# Substitutions in an antibody against a bacterial NMDAR2C protein

The target is a bacterial protein annotated as the N-methyl-D-aspartate receptor NMDAR2C subunit.

Target sequence: MPNVVQWRQLWTRLGVGKPDAALFERLIACYSEPHRRYHTVRHLDECFGKLEELRTEANHPEEVVELALWFHDAVYDTRRQDNEAKSAEWARATARAANLAAAVGQRVQRLIMATCHDAKPKEPDEKVLVDVDLSILGESAERFDEYEDQVREEYSWVPDDVFWKKRREILKRFLERAAIFNTRKFIQAYEARARANLERSIKRRGV

Starting antibody Fv, numbered sequentially along each chain: VH: QVQLVQSGAEVKKPGASVKVSCETSGYTSTEHTISWVRQAPGHGLEWMGWINTNYGVANYAQKLQGRVTMTTDTSTSTAYMELRSLRSDDTAVYYCARRDPSPIGDIYWGQGTLVTVSS VL: DIQMTQSPSSVSASVGDRVTITCRASQGFDNNLAWFQHKPGKAPKLLIYAISKLASGVPSRFSGSGSGTDFTLTISSLQPEDFATYYCQQSDLGSVTFGQGTRLEIK

Predicted structure:
């Protein structure tokens, strides 16, 4: 589970001598919000584990990708269309307040915006972060089905037919790609299971 | 079977503090939050805040900010709510409640703790 | 802070009656509305979660509906054990808010 030691070590690797412990607590509070079912501290923990699997695929500072992960779902309200933008703005402001170079803040912001999943990532660090965020698709059938139930509950205010129609469209778009994942390692490890999971989900709710 | 057992009733004078405990049993190893809710006589339910039991990170109702502190002791599976600078309108039954992210739809409640604030 | 306003504040009804209780949110950012039953000396009991989903062990005479800012609890045929105070709850956006309650009394 993510902890304050990991947080302090991240900031040390970024060159910051006095990590903000109050900010760590604010982020944990965000990921502990009562409406969250999937987008919790458990999601962060799973993402950090997946990031470790991809460290040999990274050609950029791992610290910037890790910082982006901490913030990528920090703002999460299912009625809004701008959660990633607000999360990215917070991350960029945090980098500025910590006196990191402006390019670092801009890179963190771009990385978080890539998690919108509306286009294929272009840059190597974007591919890493996007693959980490999508890795849930390639988990066991049991974990994937749990994840779908959790997201369904986060959108409980949406009628079933509307929710599953939109969900099915999103899953079909992933299946239309030559590869769902963007890194060689995750294609090898997770692509086949992800496709099986998505096809099973569409079949269960399609007709 | 999840059970939440709270500490016993307390009588306090204005200006004092009270600390109510909530011990969880029958539960294993998932992240969860403990919410605190109170009901004053003749009034409805009032949410006081919640705490993430793994991290000890809390979020408080704005009305109570500055007077309430929520803590946990993971070694005893016990959550605590401390309310300071007590007033007569803090007389209430105080409940702890637990709601896990999964499975959804189950809430487990403590039995309630009556706190009476009188001179 | 999101405010939840219930109507009516109390209702007097007979066994077998249909009762409707409403809850209005001050803003539309609520996606996890619940209904609770509370009897004196007991902990609150969850009836409905996610606007319309029946909690485990709750009789089918209870139902929930609503959208936007307006939500309704309906008891289709009152039973003697249903006389209690009912609360709506919103649990989104890092905070939790109860309505002020509706007391359901025997006529």
């Amino acid at each position: 589970m993510p902890n304050v030691v990991q947080w302090r070590q991240l900031w040390t690797r970024l060159g910051v001598g006095k990590p903000d412990a109050a900010l760590f607590e604010r982020l944990i509070a965000c990921y502990s919000e009562p409406h969250r079912r999937y987008h919790t501290v458990r999601h962060l923990d799973e993402c950090f584990g997946k990031l470790e699997e991809l460290r040999t695929e990274a050609n950029h500072p791992e610290e910037v990708v890790e910082l982006a992960l901490w913030f990528h779902d920090a703002v999460y309200d299912t009625r809004r269309q701008d959660n990633e933008a607000k999360s990215a703005e917070w991350a960029r402001a945090t980098a500025r307040a910590a006196n990191l170079a402006a390019a670092v803040g801009q890179r963190v912001q771009r990385l978080i915006m890539a998690t919108c999943h509306d286009a294929k990532p272009k840059e190597p660090d974007e591919k890493v972060l996007v693959d980490v965020d999508l890795s849930i698709l390639g988990e066991s059938a049991e974990r994937f089905d749990e994840y779908e139930d959790q997201v369904r509950e986060e959108y409980s205010w949406v009628p079933d037919d509307v929710f599953w129609k939109k969900r099915r469209e999103i899953l079909k778009r992933f299946l239309e790609r030559a590869a769902i994942f963007n890194t060689r390692k995750f294609i090898q490890a997770y692509e086949a299971r992800a496709r099986a999971n998505l096809e099973r989900s569409i079949k269960r709710r399609g007709v | 079977q999840v059970q939440l057992v709270q500490s016993g009733a307390e009588v306090k004078k204005p200006g004092a503090s009270v600390k109510v405990s909530c011990e969880t049993s029958g539960y294993t190893s998932t992240e969860h939050t403990i919410s605190w809710v109170r009901q004053a006589p003749g009034h409805g339910l009032e949410w006081m805040g919640w705490i993430n039991t793994n991290y000890g990170v809390a979020n408080y109702a704005q009305k109570l900010q500055g007077r309430v502190t929520m803590t946990t002791d993971t070694s005893t599976s016990t959550a605590y709510m401390e309310l300071r600078s007590l007033r007569s309108d803090d007389t209430a039954v105080y409940y702890c409640a637990r709601r896990d992210p999964s499975p959804i739809g189950d809430i487990y409640w403590g039995q309630g703790t009556l706190v009476t604030v009188s001179s | 802070d999101i405010q939840m306003t219930q109507s009516p504040s109390s209702v007097s009804a007979s066994v077998g009656d249909r009762v409707t209780i409403t809850c209005r949110a001050s803003q539309g950012f609520d996606n996890n509305l619940a209904w609770f039953q509370h009897k004196p000396g007991k902990a609150p009991k969850l009836l409905i979660y996610a606007i319309s989903k029946l909690a485990s062990g709750v009789p089918s005479r209870f139902s929930g509906s609503g959208s936007g800012t307006d939500f309704t609890l309906t008891i289709s045929s009152l039973q003697p054990e249903d006389f209690a105070t009912y609360y709506c709850q919103q649990s989104d956006l890092g905070s939790v808010t109860f309505g002020q309650g509706t007391r359901l009394e025997i006529k």

Every structure and effect described here comes from prediction, not measurement.

## Variant 1

Q: What do light-chain S91->I and L93->I do in CDR-L3?

A: Predicted binding is much stronger. I91 keeps serine's contact with target P34 and adds H35, while I93 rests against target H35 and D77, where leucine only grazed E33 and H35. Branched nonpolar side chains probably fit this loop better. Both substitutions enter the parent sequence.

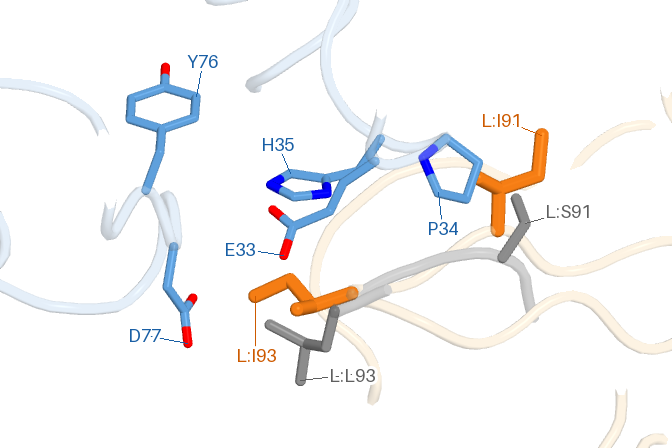
Light-chain S91->I and L93->I near target P34, H35 and D77, with old side chains gray, new ones orange and target residues blue. These views use one predicted model apiece and draw its polar contacts as dashes; the text follows the consensus of the predictions, so the two can differ.

## Variant 2

Q: How does heavy-chain E31->I fare with light-chain G94->S?

A: The variant ranks far worse. In CDR-H1, E31 touches target M1 and V41 and hydrogen-bonds to the R42 backbone, whereas isoleucine retains only M1. Light-chain position 94 has no stable contact either way, though replacing glycine could strain CDR-L3.

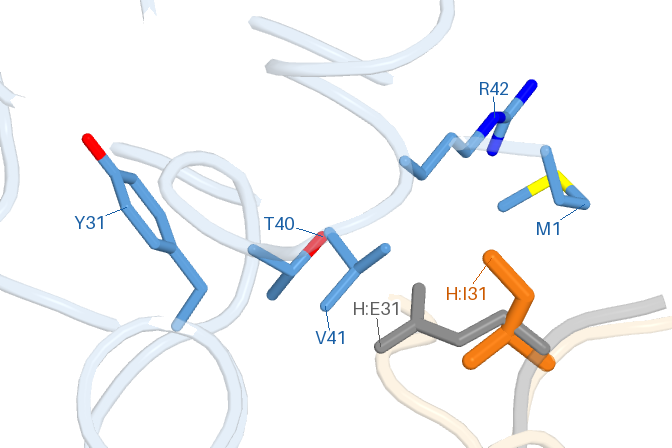
Heavy-chain E31->I near target M1, V41 and R42.

## Variant 3

Q: What follows from heavy-chain P101->W and S102->I in CDR-H3?

A: The predicted effect is strongly negative. W101 reaches target R37 but loses proline's backbone hydrogen bond to Q150. I102 lacks the hydroxyl that serine offers target E146 and makes no lasting contact, so the added bulk seems a poor trade.

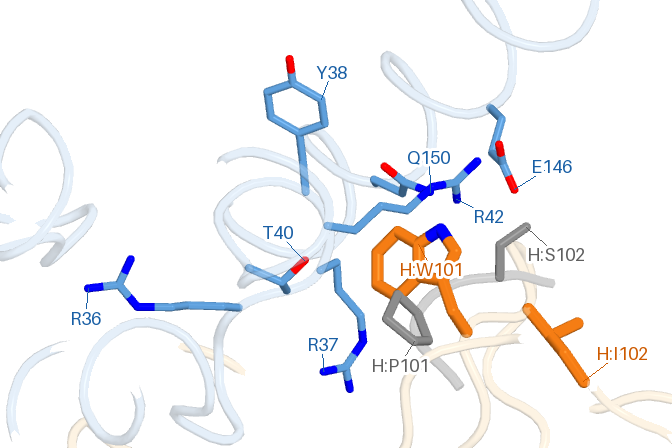
Heavy-chain P101->W and S102->I near target R37, E146 and Q150.

## Variant 4

Q: What happens with light-chain D30->K and I93->R?

A: The variant is predicted to bind more weakly. In CDR-L1, D30 forms a salt bridge with target R79 but lies near the like-charged D77. Lysine loses both interactions and brushes the positive R79. R93 gives up isoleucine's packing against target H35 and D77.

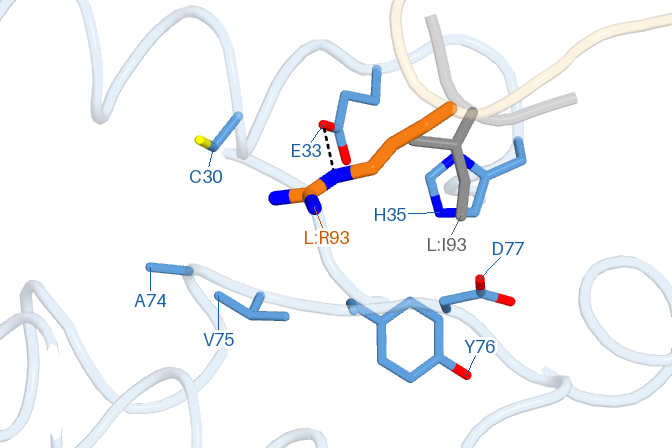
Light-chain I93->R near target E33, H35 and D77.

## Variant 5

Q: How do heavy-chain T30->S and Y55->S affect the design?

A: It ranks far worse, and its placement on the target is unreliable. In the parent sequence, Y55 of CDR-H2 lies against target P2, F24, I28 and V41 and hydrogen-bonds to the P2 backbone. T30 only skims target M1, making the missing aromatic ring the likelier cause.

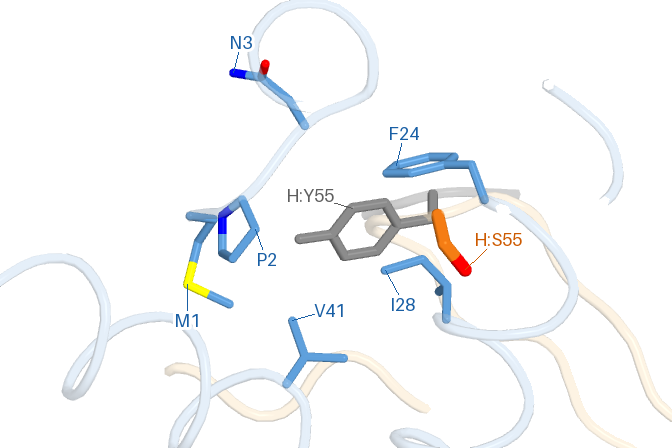
Heavy-chain Y55->S, overlaid on the earlier pose, near target P2, F24, I28 and V41.

## Variant 6

Q: What comes of heavy-chain I104->F with light-chain I51->N?

A: Predicted binding is essentially unchanged. F104 keeps target D149 and E153, drops Q150 and adds a backbone hydrogen bond to E153. N51 bonds to the target S156 backbone, but heavy-chain S102 loses target E146. Gains and losses may cancel, and the parent sequence stays.

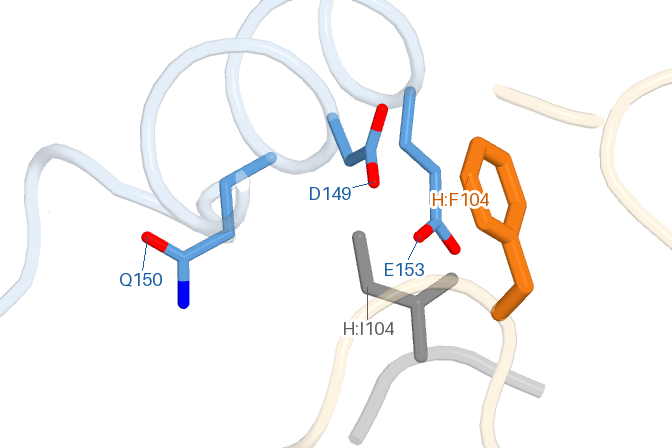
Heavy-chain I104->F near target D149, Q150 and E153.

## Variant 7

Q: What does light-chain D30->S do?

A: Predicted binding is stronger. Serine only brushes target R79 and W157, giving up the salt bridge but also ending the repulsion from D77. A small neutral residue apparently suits these mixed charges. S30 joins the parent sequence.

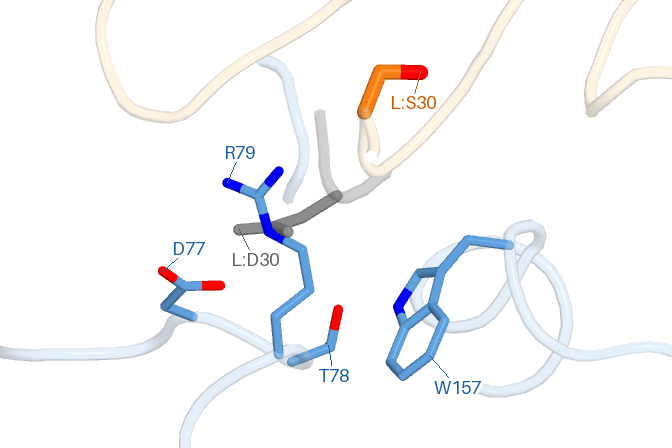
Light-chain D30->S near target D77, R79 and W157.

## Variant 8

Q: How does heavy-chain E31->N fare with light-chain I51->Y?

A: The predicted effect is strongly negative. The shorter N31 loses glutamate's packing against target M1 and V41 and its bond to the R42 backbone. Y51, in CDR-L2, hardly reaches target S156. Both replacements of heavy-chain E31 lose that bond, although neither is tested alone.

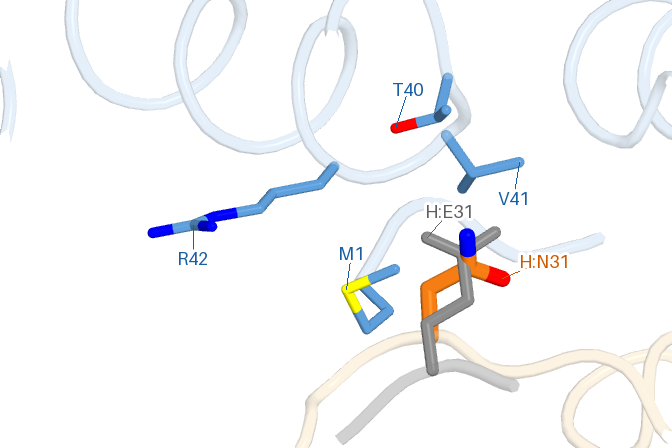
Heavy-chain E31->N near target M1, V41 and R42.

## Variant 9

Q: What follows from light-chain Y49->D and I91->R?

A: The variant is predicted to bind far more weakly. Framework residue Y49 rests against target E153, where aspartate sets one negative charge beside another. R91 loses isoleucine's close fit with target P34 and H35. Either new charge could be costly.

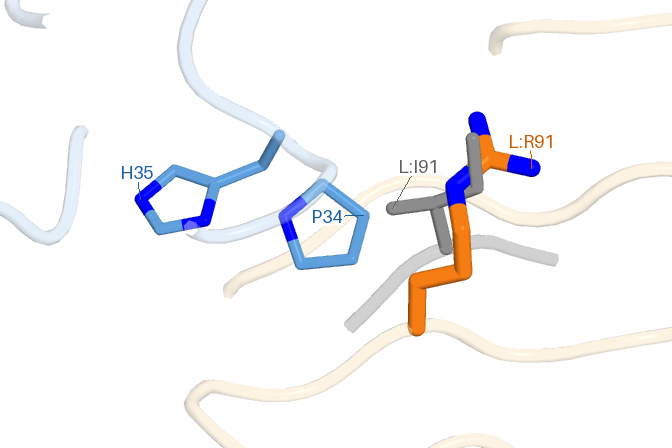
Light-chain I91->R near target P34 and H35.

## Variant 10

Q: What happens with light-chain I93->L?

A: This return to the starting residue ranks worse. Leucine still sits against target H35 and D77 and adds a backbone hydrogen bond to H35, so the contacts do not explain the decline. Isoleucine's branch near the backbone may shape CDR-L3 more favorably.

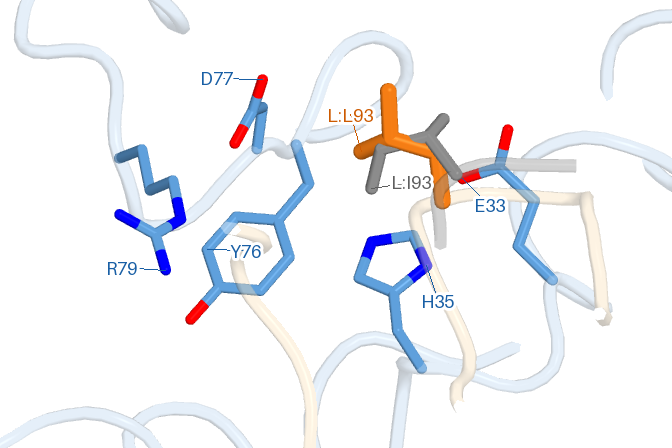
Light-chain I93->L near target H35 and D77.

## Variant 11

Q: How does heavy-chain V57->Y affect the design?

A: Predicted binding is much weaker, with no dependable model of the complex. In the parent sequence, this CDR-H2 valine nestles against E25, I28 and A29 on a target helix. Tyrosine is probably too large for the space.

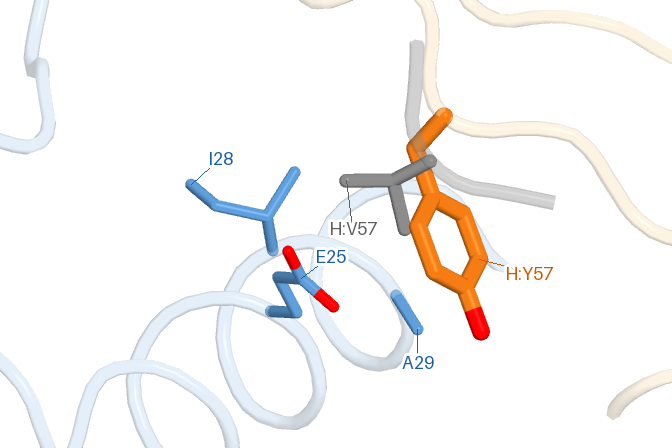
Heavy-chain V57->Y near target E25, I28 and A29.

## Variant 12

Q: What does light-chain I93->R do by itself?

A: The predicted effect is negative. Arginine keeps target H35 and D77 and gains a backbone hydrogen bond to H35, leaving no obvious cause among the contacts. As with leucine, the loss of isoleucine's shape may be what matters.

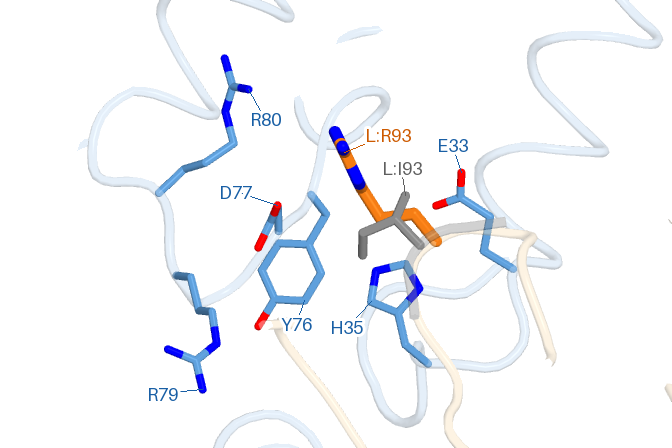
Light-chain I93->R near target H35 and D77.

## Variant 13

Q: What comes of light-chain N32->F with I93->G?

A: The variant ranks worse. In CDR-L1, F32 trades asparagine's hydrogen bond to target E153 for packing against R37. G93 has no side chain to lay against target H35 and D77. Other replacements of I93 also rank worse, so glycine may be responsible.

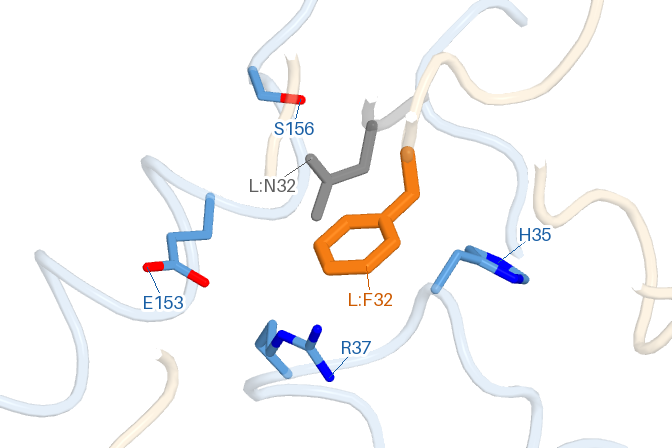
Light-chain N32->F near target H35, R37 and E153.

## Variant 14

Q: How does heavy-chain W50->Q fare with light-chain F29->L?

A: Predicted binding is weaker. W50 covers target A29, S32 and P34, while glutamine packs only against P34 and bonds to the S32 backbone. L29 keeps its backbone hydrogen bond to target R79 but loses phenylalanine's packing there. Broad aromatic surfaces may matter at either site.

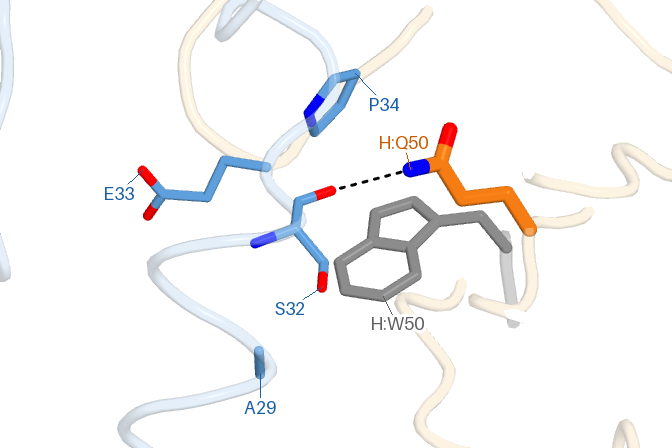
Heavy-chain W50->Q near target A29, S32 and P34.

## Variant 15

Q: What follows from heavy-chain Y55->W and light-chain D92->L?

A: The design ranks far worse, and its pose is uncertain. D92 hardly meets target P34 in the parent sequence, so suspicion falls on Y55. Tryptophan, like serine, may be unable to match both tyrosine's fit against target F24, I28 and V41 and its bond to P2.

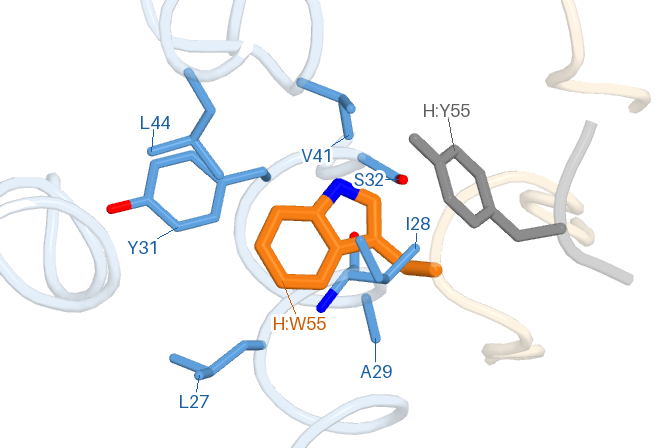
Heavy-chain Y55->W, overlaid on the earlier pose, near target I28, S32 and V41.

## Variant 16

Q: What happens with heavy-chain R99->I and light-chain D92->G?

A: The predicted effect is about neutral. I99, in CDR-H3, removes a like charge beside target R37 but also the packing against it, perhaps an even exchange. Light-chain position 92 remains peripheral, and the parent sequence is retained.

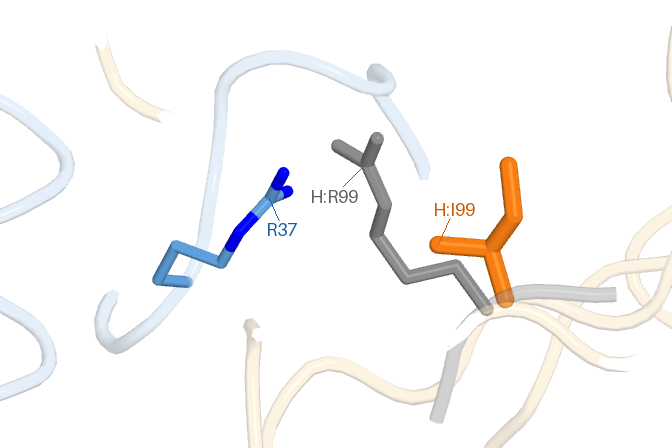
Heavy-chain R99->I near target R37.

## Variant 17

Q: What do heavy-chain I104->W and light-chain N32->F do together?

A: The variant is predicted to bind more tightly. W104 leaves target D149 and Q150, lies against R152 and E153, and adds a backbone hydrogen bond to E153. F32 exchanges a hydrogen bond for packing against target H35, R37, E153 and E154, more than it reaches in variant 13. The rings probably cover these long side chains well, though neither earns sole credit. Both are kept.

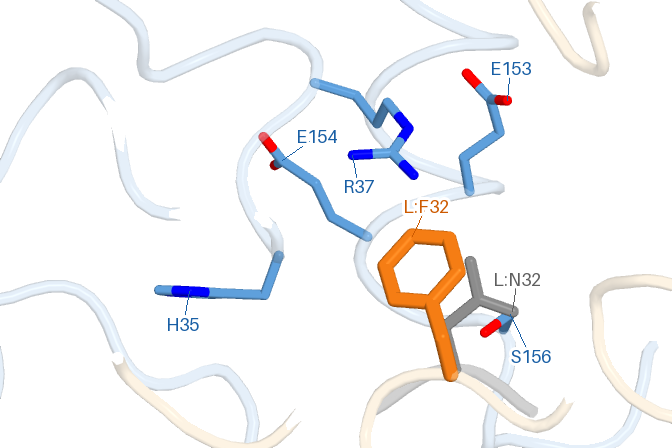
Light-chain N32->F near target H35, R37, E153 and E154.

## What the predictions favor

Variant 17 is the best design and ranks far better than the start, with a confidently modelled interface. It carries heavy-chain I104->W and light-chain D30->S, N32->F, S91->I and L93->I.

Final sequence: VH: QVQLVQSGAEVKKPGASVKVSCETSGYTSTEHTISWVRQAPGHGLEWMGWINTNYGVANYAQKLQGRVTMTTDTSTSTAYMELRSLRSDDTAVYYCARRDPSPWGDIYWGQGTLVTVSS VL: DIQMTQSPSSVSASVGDRVTITCRASQGFSNFLAWFQHKPGKAPKLLIYAISKLASGVPSRFSGSGSGTDFTLTISSLQPEDFATYYCQQIDIGSVTFGQGTRLEIK

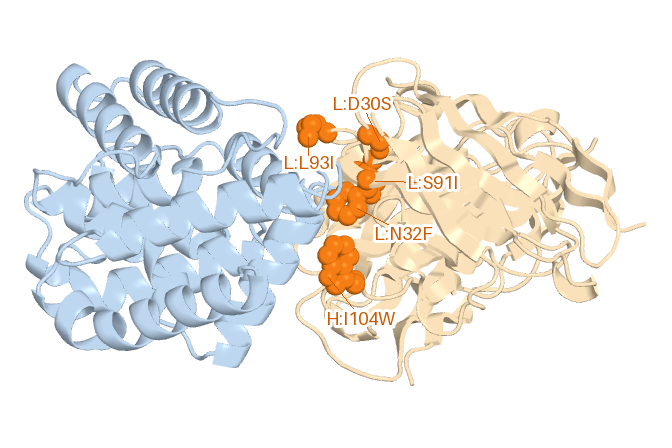
The final complex, with the target pale blue, the binder pale orange and side chains that differ from the start as orange spheres.

Around the target helix bearing I28, A29 and S32, the predictions favor aromatic heavy-chain W50 and Y55, a compact V57, and N52 hydrogen-bonding to target S32. The target loop at P34 and H35 suits isoleucine at light-chain 91 and 93, with the clearest evidence at 93. Near target D77 and R79, light-chain 30 does best small and neutral, beside the aromatic F29. Around target E153, the favored pairing is heavy-chain W104 with light-chain F32.

The predictions argue against enlarging heavy-chain V57 to tyrosine or replacing light-chain I93. Paired substitutions also suggest keeping heavy-chain E31, Y55, P101 and S102, and avoiding charge at light-chain 49 and 91. An extra hydrogen bond does not guarantee stronger predicted binding, and side-chain fit often appears to count for more.